The target is a cystatin domain-containing protein from Cloeon dipterum.

Target sequence: MSRVVCGGAAPARDASDEVQNVCDQVKPRVEQILGASLTQYRALKYRPQTVAGINYFVKVDTGNGNFLHLRIYKNLKGEVELSGLQEGKTELEEIEYFERHLNFD

Starting nanobody, numbered sequentially like the target: QVQLVESGGGSVQPGESLRLSCQASGRSISDSLMAWYRQAPGKQRELVARISSSGSTYYGDSAWGRFTISRDNTRNTVYLQMTSLNVEDTAVYYCNGVWVSESSPPPFLFYWGRGTQVTVSS

Folding the sequences together gives this model.
């Protein structure tokens, strides 16, 4: 009765070196979307979601009180793609599940 | 297949205004992130302004307070209204559009126009 539905996001965790690596792989795409270079880019917290592969929902500190929430898909072959981005997040906002989209606000 | 075509460029004197248009075809801009970039000779391409599908805007330092980006989804067109132009604004201006792919996995799709020249000189 308490079985998690396949595809649901697990509770937030501290980001690991593996999560930072996943974020680093999509950093060029993040910079392309934002139209800016990111000199700070540190994963803080994340939520994984089991699918056919893994979705990572990651809170990233970009410095000067600015935070991003990223949605990153890693398929069963280990290929990583950015599938969502939200900008304008605050330090206290918790990382949550969100759909594939570009952040608009 | 999305195409973006810029228009409205030209030569003007310092202090004058100019409005650029970017007409999209092949896909509606209603769910896209649209942007204007520029590249002056010998410089790297820089973001001028972007506008989300919900209408939220962001302006680069060079544009803040002088330029306005807007979208008209019914005409499938994005505009850049430029005022108080100065010689440092001389550049080729490019339209950029970003869409979420309908396929799975969901790569973002990026398209660029050919650009339109803006020249500000006395």

All structures and binding effects described here were computed, not measured in a laboratory.

## Design 1

L33D+S52I+P105M sharply decreased predicted affinity. Binder L33 in CDR1 and S52 in CDR2 had rested against target F104, while P105 in CDR3 only grazed target E81. The variant could not be placed reliably. Aspartate may suit the aromatic neighbor poorly, but the three effects could not be separated.

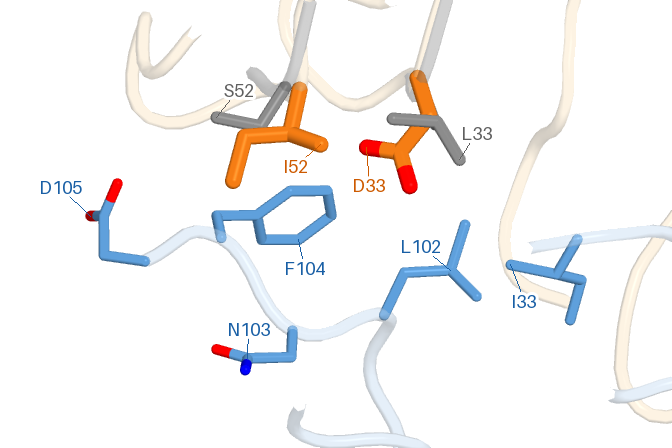
L33D and S52I overlaid on the earlier pose near target F104 and D105, with old side chains gray, new ones orange and target residues blue. The close-ups each come from a single predicted structure, whose polar contacts are dashed; only those that persist from model to model count as bonds in the text.

## Design 2

P105K improved predicted binding and became the baseline. Like the proline, the lysine made only glancing contact with target E81, so the contacts did not explain the gain. A positive charge near that glutamate may have helped.

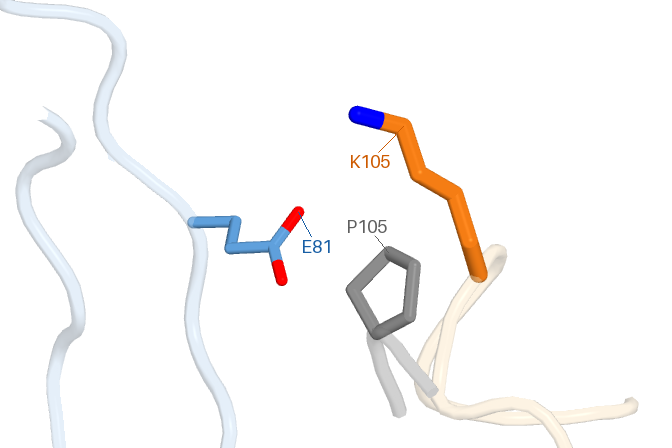
P105K beside target E81, with the old binder overlaid on the new pose.

## Design 3

S52D+S104D was a much poorer predicted binder. Binder S52 had lain against target F104, and S104 in CDR3 against target R100. No dependable pose emerged for the variant. Repulsion between the new D52 and nearby target D105 was one possible cause.

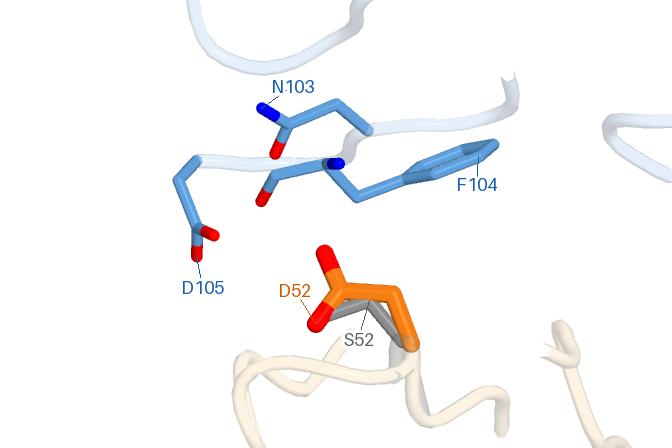
S52D overlaid on the earlier pose near target N103, F104 and D105.

## Design 4

With S104A+F108I, predicted affinity increased, and both substitutions were carried forward. A104 gave up the serine's steady contact with target R100. In CDR3, I108 still met target I33, L82 and S83 but did not reach L102 as the phenylalanine had.

Elsewhere, binder V100 gained contact with target L102, P107 met target S83, and framework Y37 hydrogen-bonded to the target Q32 backbone. Binder R50 lost its salt bridge to target E87. The gain may have come from this rearrangement, but neither substitution could be credited alone.

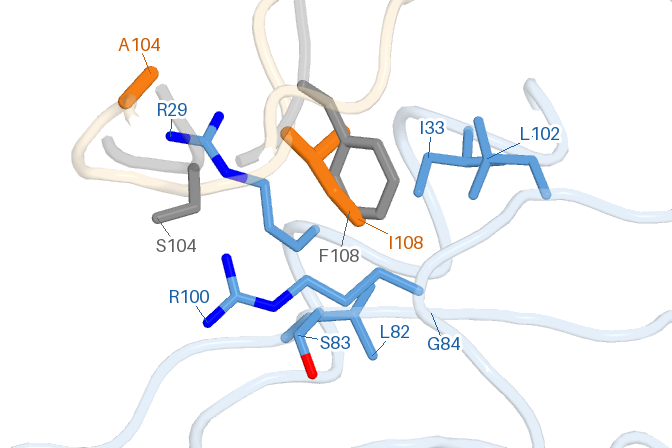
F108I and S104A with target I33, L82, S83, R100 and L102.

## Design 5

S54K+E102Q was a better predicted binder and replaced the baseline. In CDR2, K54 lost the serine's hydrogen bond to target D105 and found no stable partner. In CDR3, Q102 kept the backbone hydrogen bond to target R100. These contacts did not account for the improvement, though a more positive binder may have suited the acidic target residues around the site.

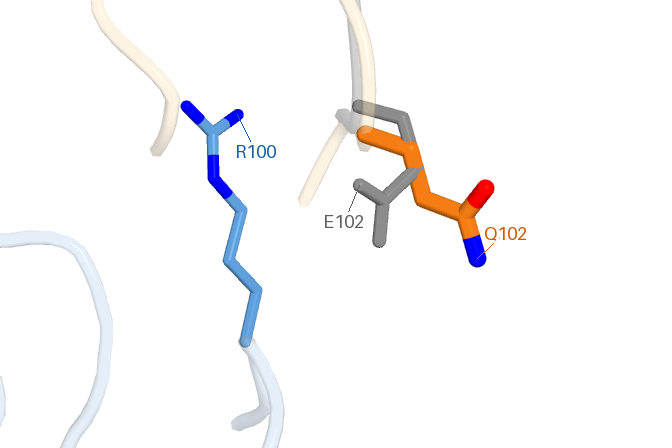
E102Q beside target R100.

## Design 6

Predicted binding was reduced by V98I+I108F, and the baseline stood. In CDR3, the larger I98 added target I33 to the valine's contact with L102, while F108 extended its position's reach to target G84 and L102. Binder R50 regained its salt bridge to target E87, but Y37 lost its hydrogen bond to the target Q32 backbone. More hydrophobic contact was evidently not enough in this loop.

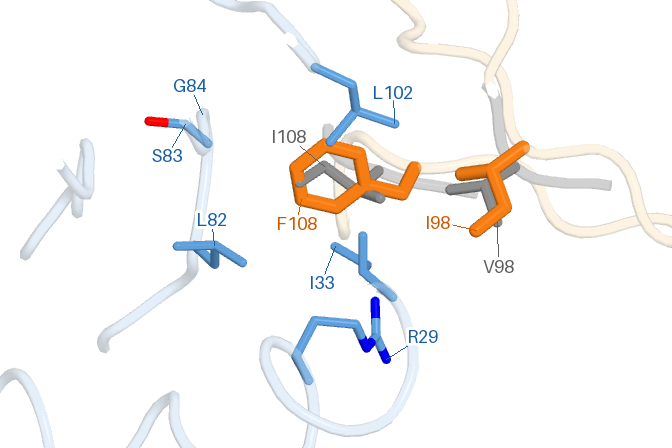
I108F and V98I with target I33, L82, S83, G84 and L102.

## Design 7

Q102G+I108F greatly reduced predicted binding. G102 lost the backbone hydrogen bond to target R100 and merely brushed it, although F108 again reached target L102. Binder L33 shifted from target L102 to I33, R50 moved from target F104 toward L34 and E87, and Y37 lost its bond to target Q32. Glycine's flexibility may have loosened CDR3, but it was not tested alone.

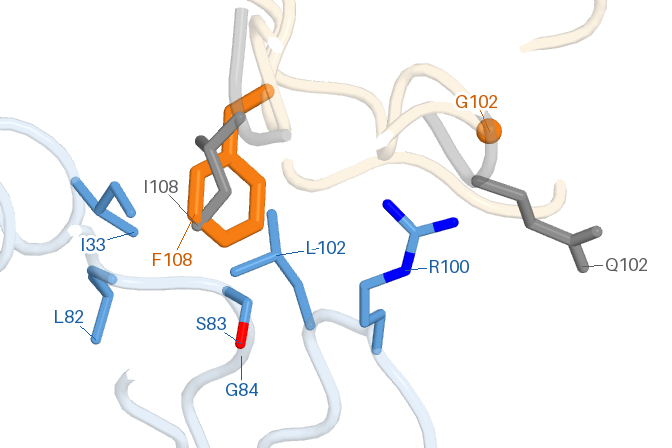
I108F and Q102G with target I33, L82, S83, R100 and L102.

## Design 8

V98I+A104P+I108F increased predicted affinity, and all three entered the baseline. I98 and F108 both touched target I33 and L102, while P104 only skimmed target E81 and R100. Binder S103 gained a backbone hydrogen bond to target R100. Binder L33 and V100 lost contact with target L102, and Y37 lost its bond to target Q32.

This design differed from design 6 only by A104P, so the proline turned a loss into a gain in this background. Since it hardly touched the target, it probably acted by holding CDR3 in a shape that presented its backbone to target R100.

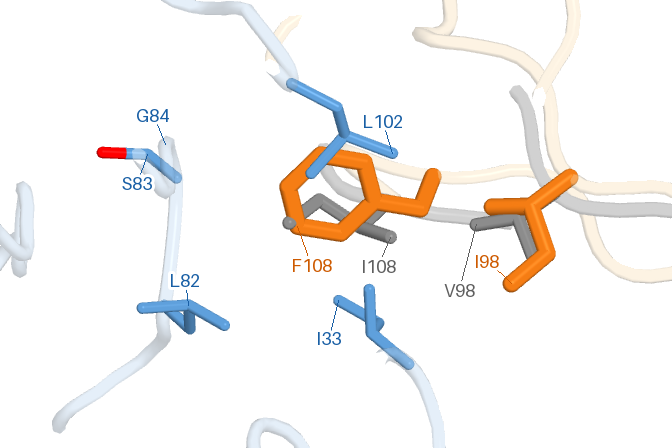
I108F and V98I with target I33, L82, S83 and L102.

## Design 9

Predicted affinity fell steeply with S103D+F108V, which had no reliable pose. Binder S103 had supplied a backbone bond to target R100, and F108 had covered target I33, L82, S83 and L102. Valine may have been too small for that patch, though the aspartate could also have disturbed the loop.

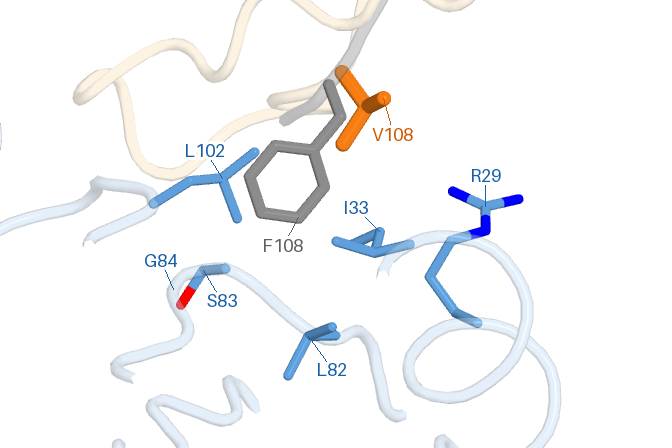
F108V overlaid on the earlier pose near target I33, L82, S83 and L102.

## Design 10

F110D alone made a far poorer predicted binder. This CDR3 phenylalanine had leaned on R29, Q32 and I33 of the target helix, whereas aspartate offered only a salt bridge to R29. Binder Y37, I98 and Q102 also lost their respective contacts with target G35, I33 and R100. New contacts from binder R50 and S52 did not compensate. The helix appeared to need a broad nonpolar partner more than a complementary charge.

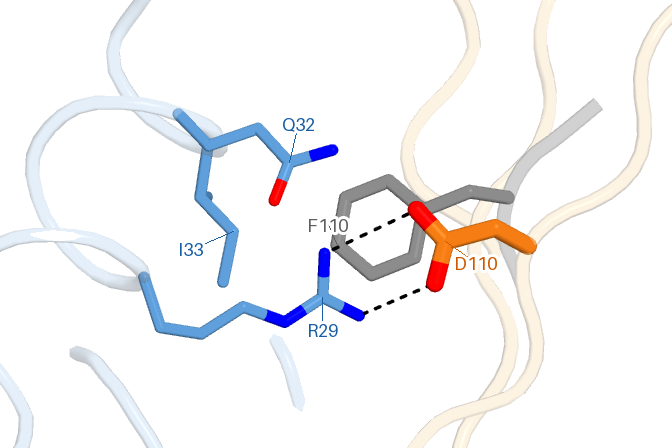
F110D against target R29, Q32 and I33.

## Design 11

S52V+S103Y strongly reduced predicted binding. V52, lacking a hydroxyl, traded the baseline serine's hydrogen bond to target D105 for contact with F104. Y103 lost the backbone bond to target R100. Binder R50 left target F104 for L34 and E87, and binder L33 regained target L102. Either lost hydrogen bond could have contributed to the decline.

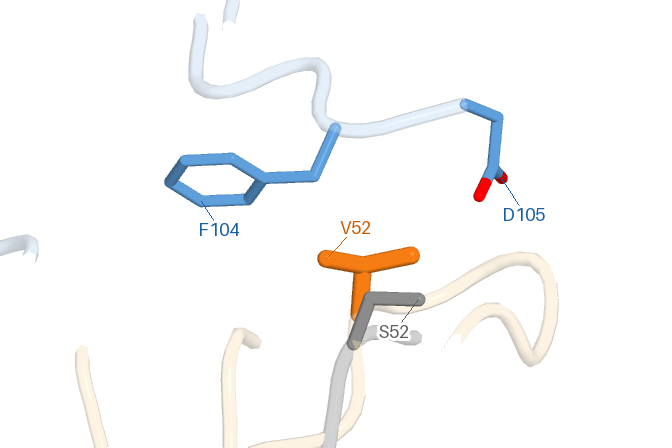
S52V beside target F104 and D105.

## Design 12

For V100T+F110D, predicted affinity decreased greatly, and no trustworthy pose was found. Binder V100 in CDR3 had touched target H101, and F110 had covered the helix. F110D had already been very damaging alone, so little could be learned about the threonine.

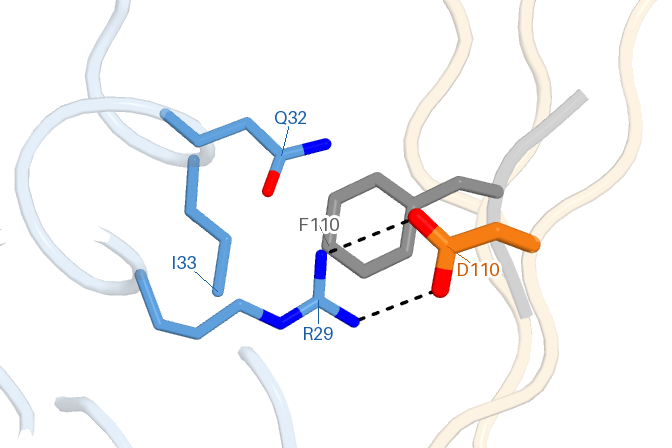
F110D near target R29, Q32 and I33.

## Design 13

R50S+P104K was a much poorer predicted binder and could not be positioned with confidence. Binder R50 in CDR2 had hydrogen-bonded to the target L34 backbone while lying against target F104, a span probably beyond serine. Replacing P104, which had little direct contact, may also have relaxed CDR3.

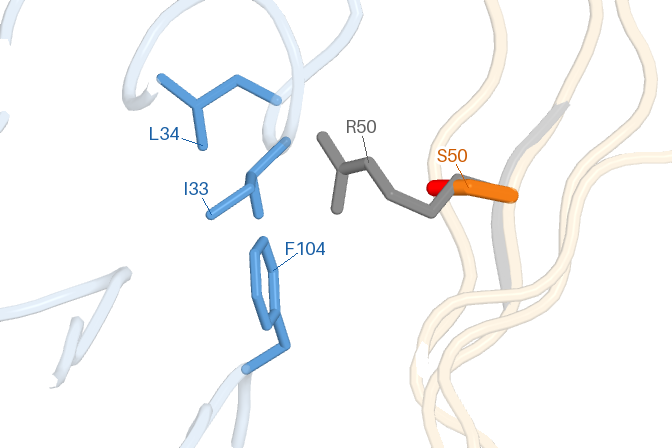
R50S overlaid on the earlier pose near target I33, L34 and F104.

## Design 14

R50K caused a large drop in predicted affinity despite conserving the charge. Lysine kept the bond to the target L34 backbone and formed a salt bridge with target E87, but lost contact with target F104. Binder S52 also lost its hydrogen bond to target D105. Arginine's longer side chain and flat guanidinium group probably suited the aromatic ring better and helped keep CDR2 in place.

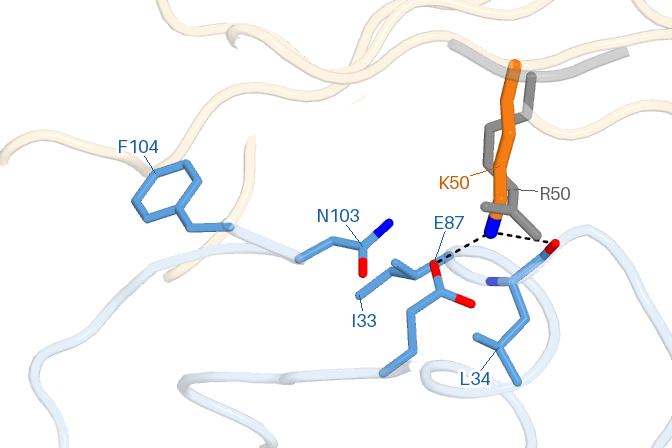
R50K with target L34, E87 and F104.

## Design 15

Predicted binding was greatly reduced by S56P. This CDR2 serine had hydrogen-bonded to target D105, which proline could only rest against. Binder K54 lost the contact it made with D105 in the baseline, while R50 picked up target L34 and E87. The missing hydrogen bond, proline's backbone constraint, or both could have been responsible.

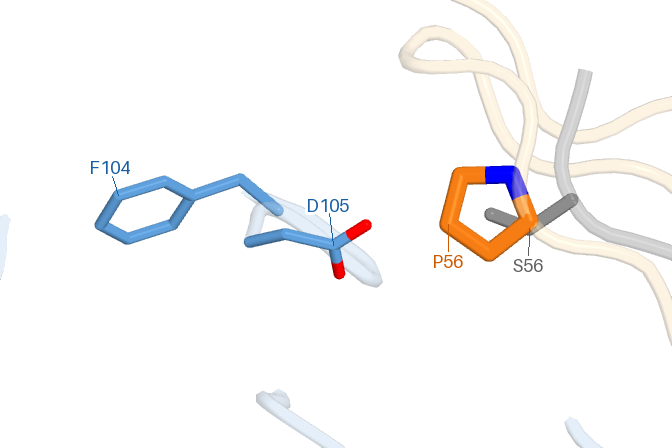
S56P beside target F104 and D105.

## Design 16

K54S+P104E decreased predicted affinity. S54 replaced the lysine's contact with a hydrogen bond to target D105, but binder S52 lost its own bond to that residue. E104, like the proline, stayed at the margins of target E81 and R100. Lost loop rigidity or a more negative charge may have been the cost, though the contacts did not settle this.

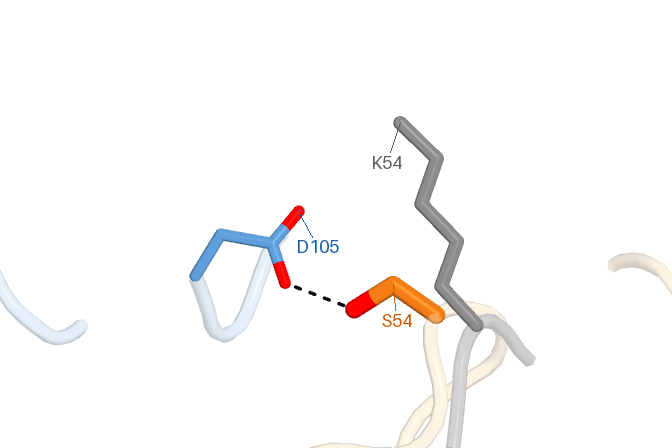
K54S beside target D105.

## Design 17

R50Q+S103Y+K105F gave a far poorer predicted binder with no convincing pose. In the baseline, binder R50 had engaged target L34 and F104, S103 had bonded through the backbone to target R100, and K105 had formed a salt bridge with target E81. Phenylalanine could not supply that charge pairing, but any of the substitutions might have driven the loss.

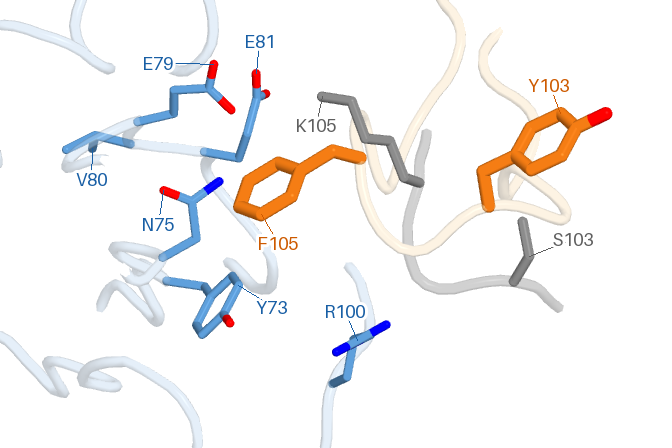
K105F and S103Y near target E79, E81 and R100.

## Design 18

With S103N+F108T, predicted binding was heavily reduced, and the pose was again uncertain. Small, polar threonine seemed a poor replacement for binder F108 on the largely nonpolar patch around target I33, L82 and L102. As in design 9, the simultaneous change to binder S103, a backbone partner of target R100, prevented a firm attribution.

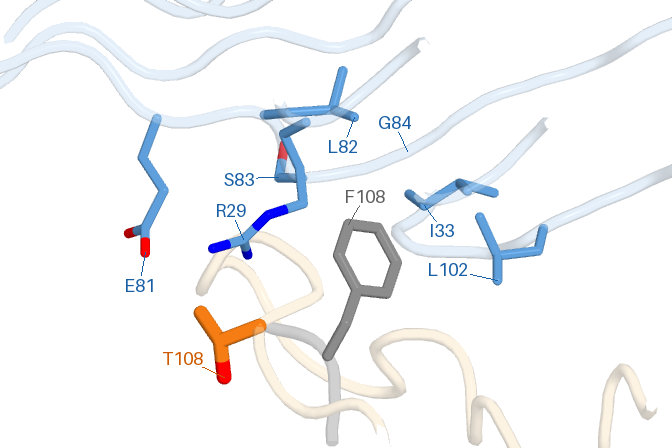
F108T overlaid on the earlier pose near target I33, L82, S83 and L102.

## What the predictions favored

Design 8 was the best overall, a far better predicted binder than the start, with a confidently modelled interface. Its net substitutions were S54K+V98I+E102Q+S104P+P105K.

Final sequence: QVQLVESGGGSVQPGESLRLSCQASGRSISDSLMAWYRQAPGKQRELVARISSKGSTYYGDSAWGRFTISRDNTRNTVYLQMTSLNVEDTAVYYCNGIWVSQSPKPPFLFYWGRGTQVTVSS

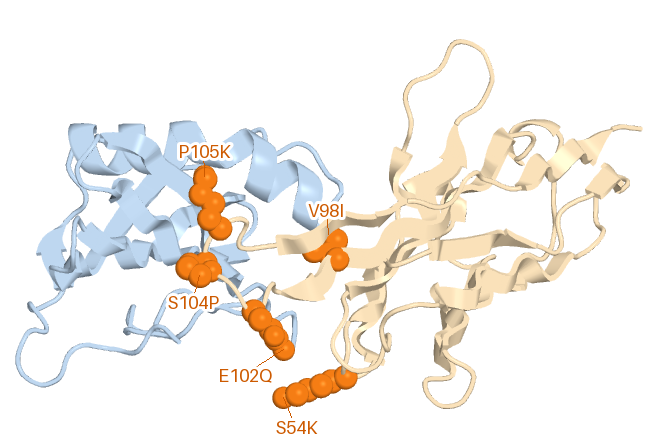
The final complex, with the target pale blue, the binder pale orange and side chains that differ from the start as orange spheres.

The predictions favored hydrophobic CDR3 side chains over the target's helix and neighboring strand. Binder F110 covered target R29, Q32 and I33, while I98 and F108 shared target I33 and L102, with F108 also reaching L82 and S83. Isoleucine was workable at binder position 108, whereas valine and threonine appeared only in much poorer designs. Binder L33 against target F104, V100 against H101, and framework Y37 and L47 against G35 extended the nonpolar contact.

At the target's C-terminal end, the models preferred arginine at binder position 50, linking the target L34 backbone and F104, and serines at 52 and 56 to hydrogen-bond with target D105. In CDR3, they favored proline at 104, alongside backbone bonds from binder residues 101 to 103 to target R100, and lysine at 105 facing target E81. Binder K54 and Q102 were adopted together, so their separate value remained unknown.

The clearest substitutions to avoid were F110D, R50K and S56P, each of which greatly reduced predicted binding alone. Every design that replaced binder S52 or S103 also fared much worse, though always with other changes present. New salt bridges to target R29 or E87 did not make up for lost aromatic contact or hydrogen bonds in these predictions.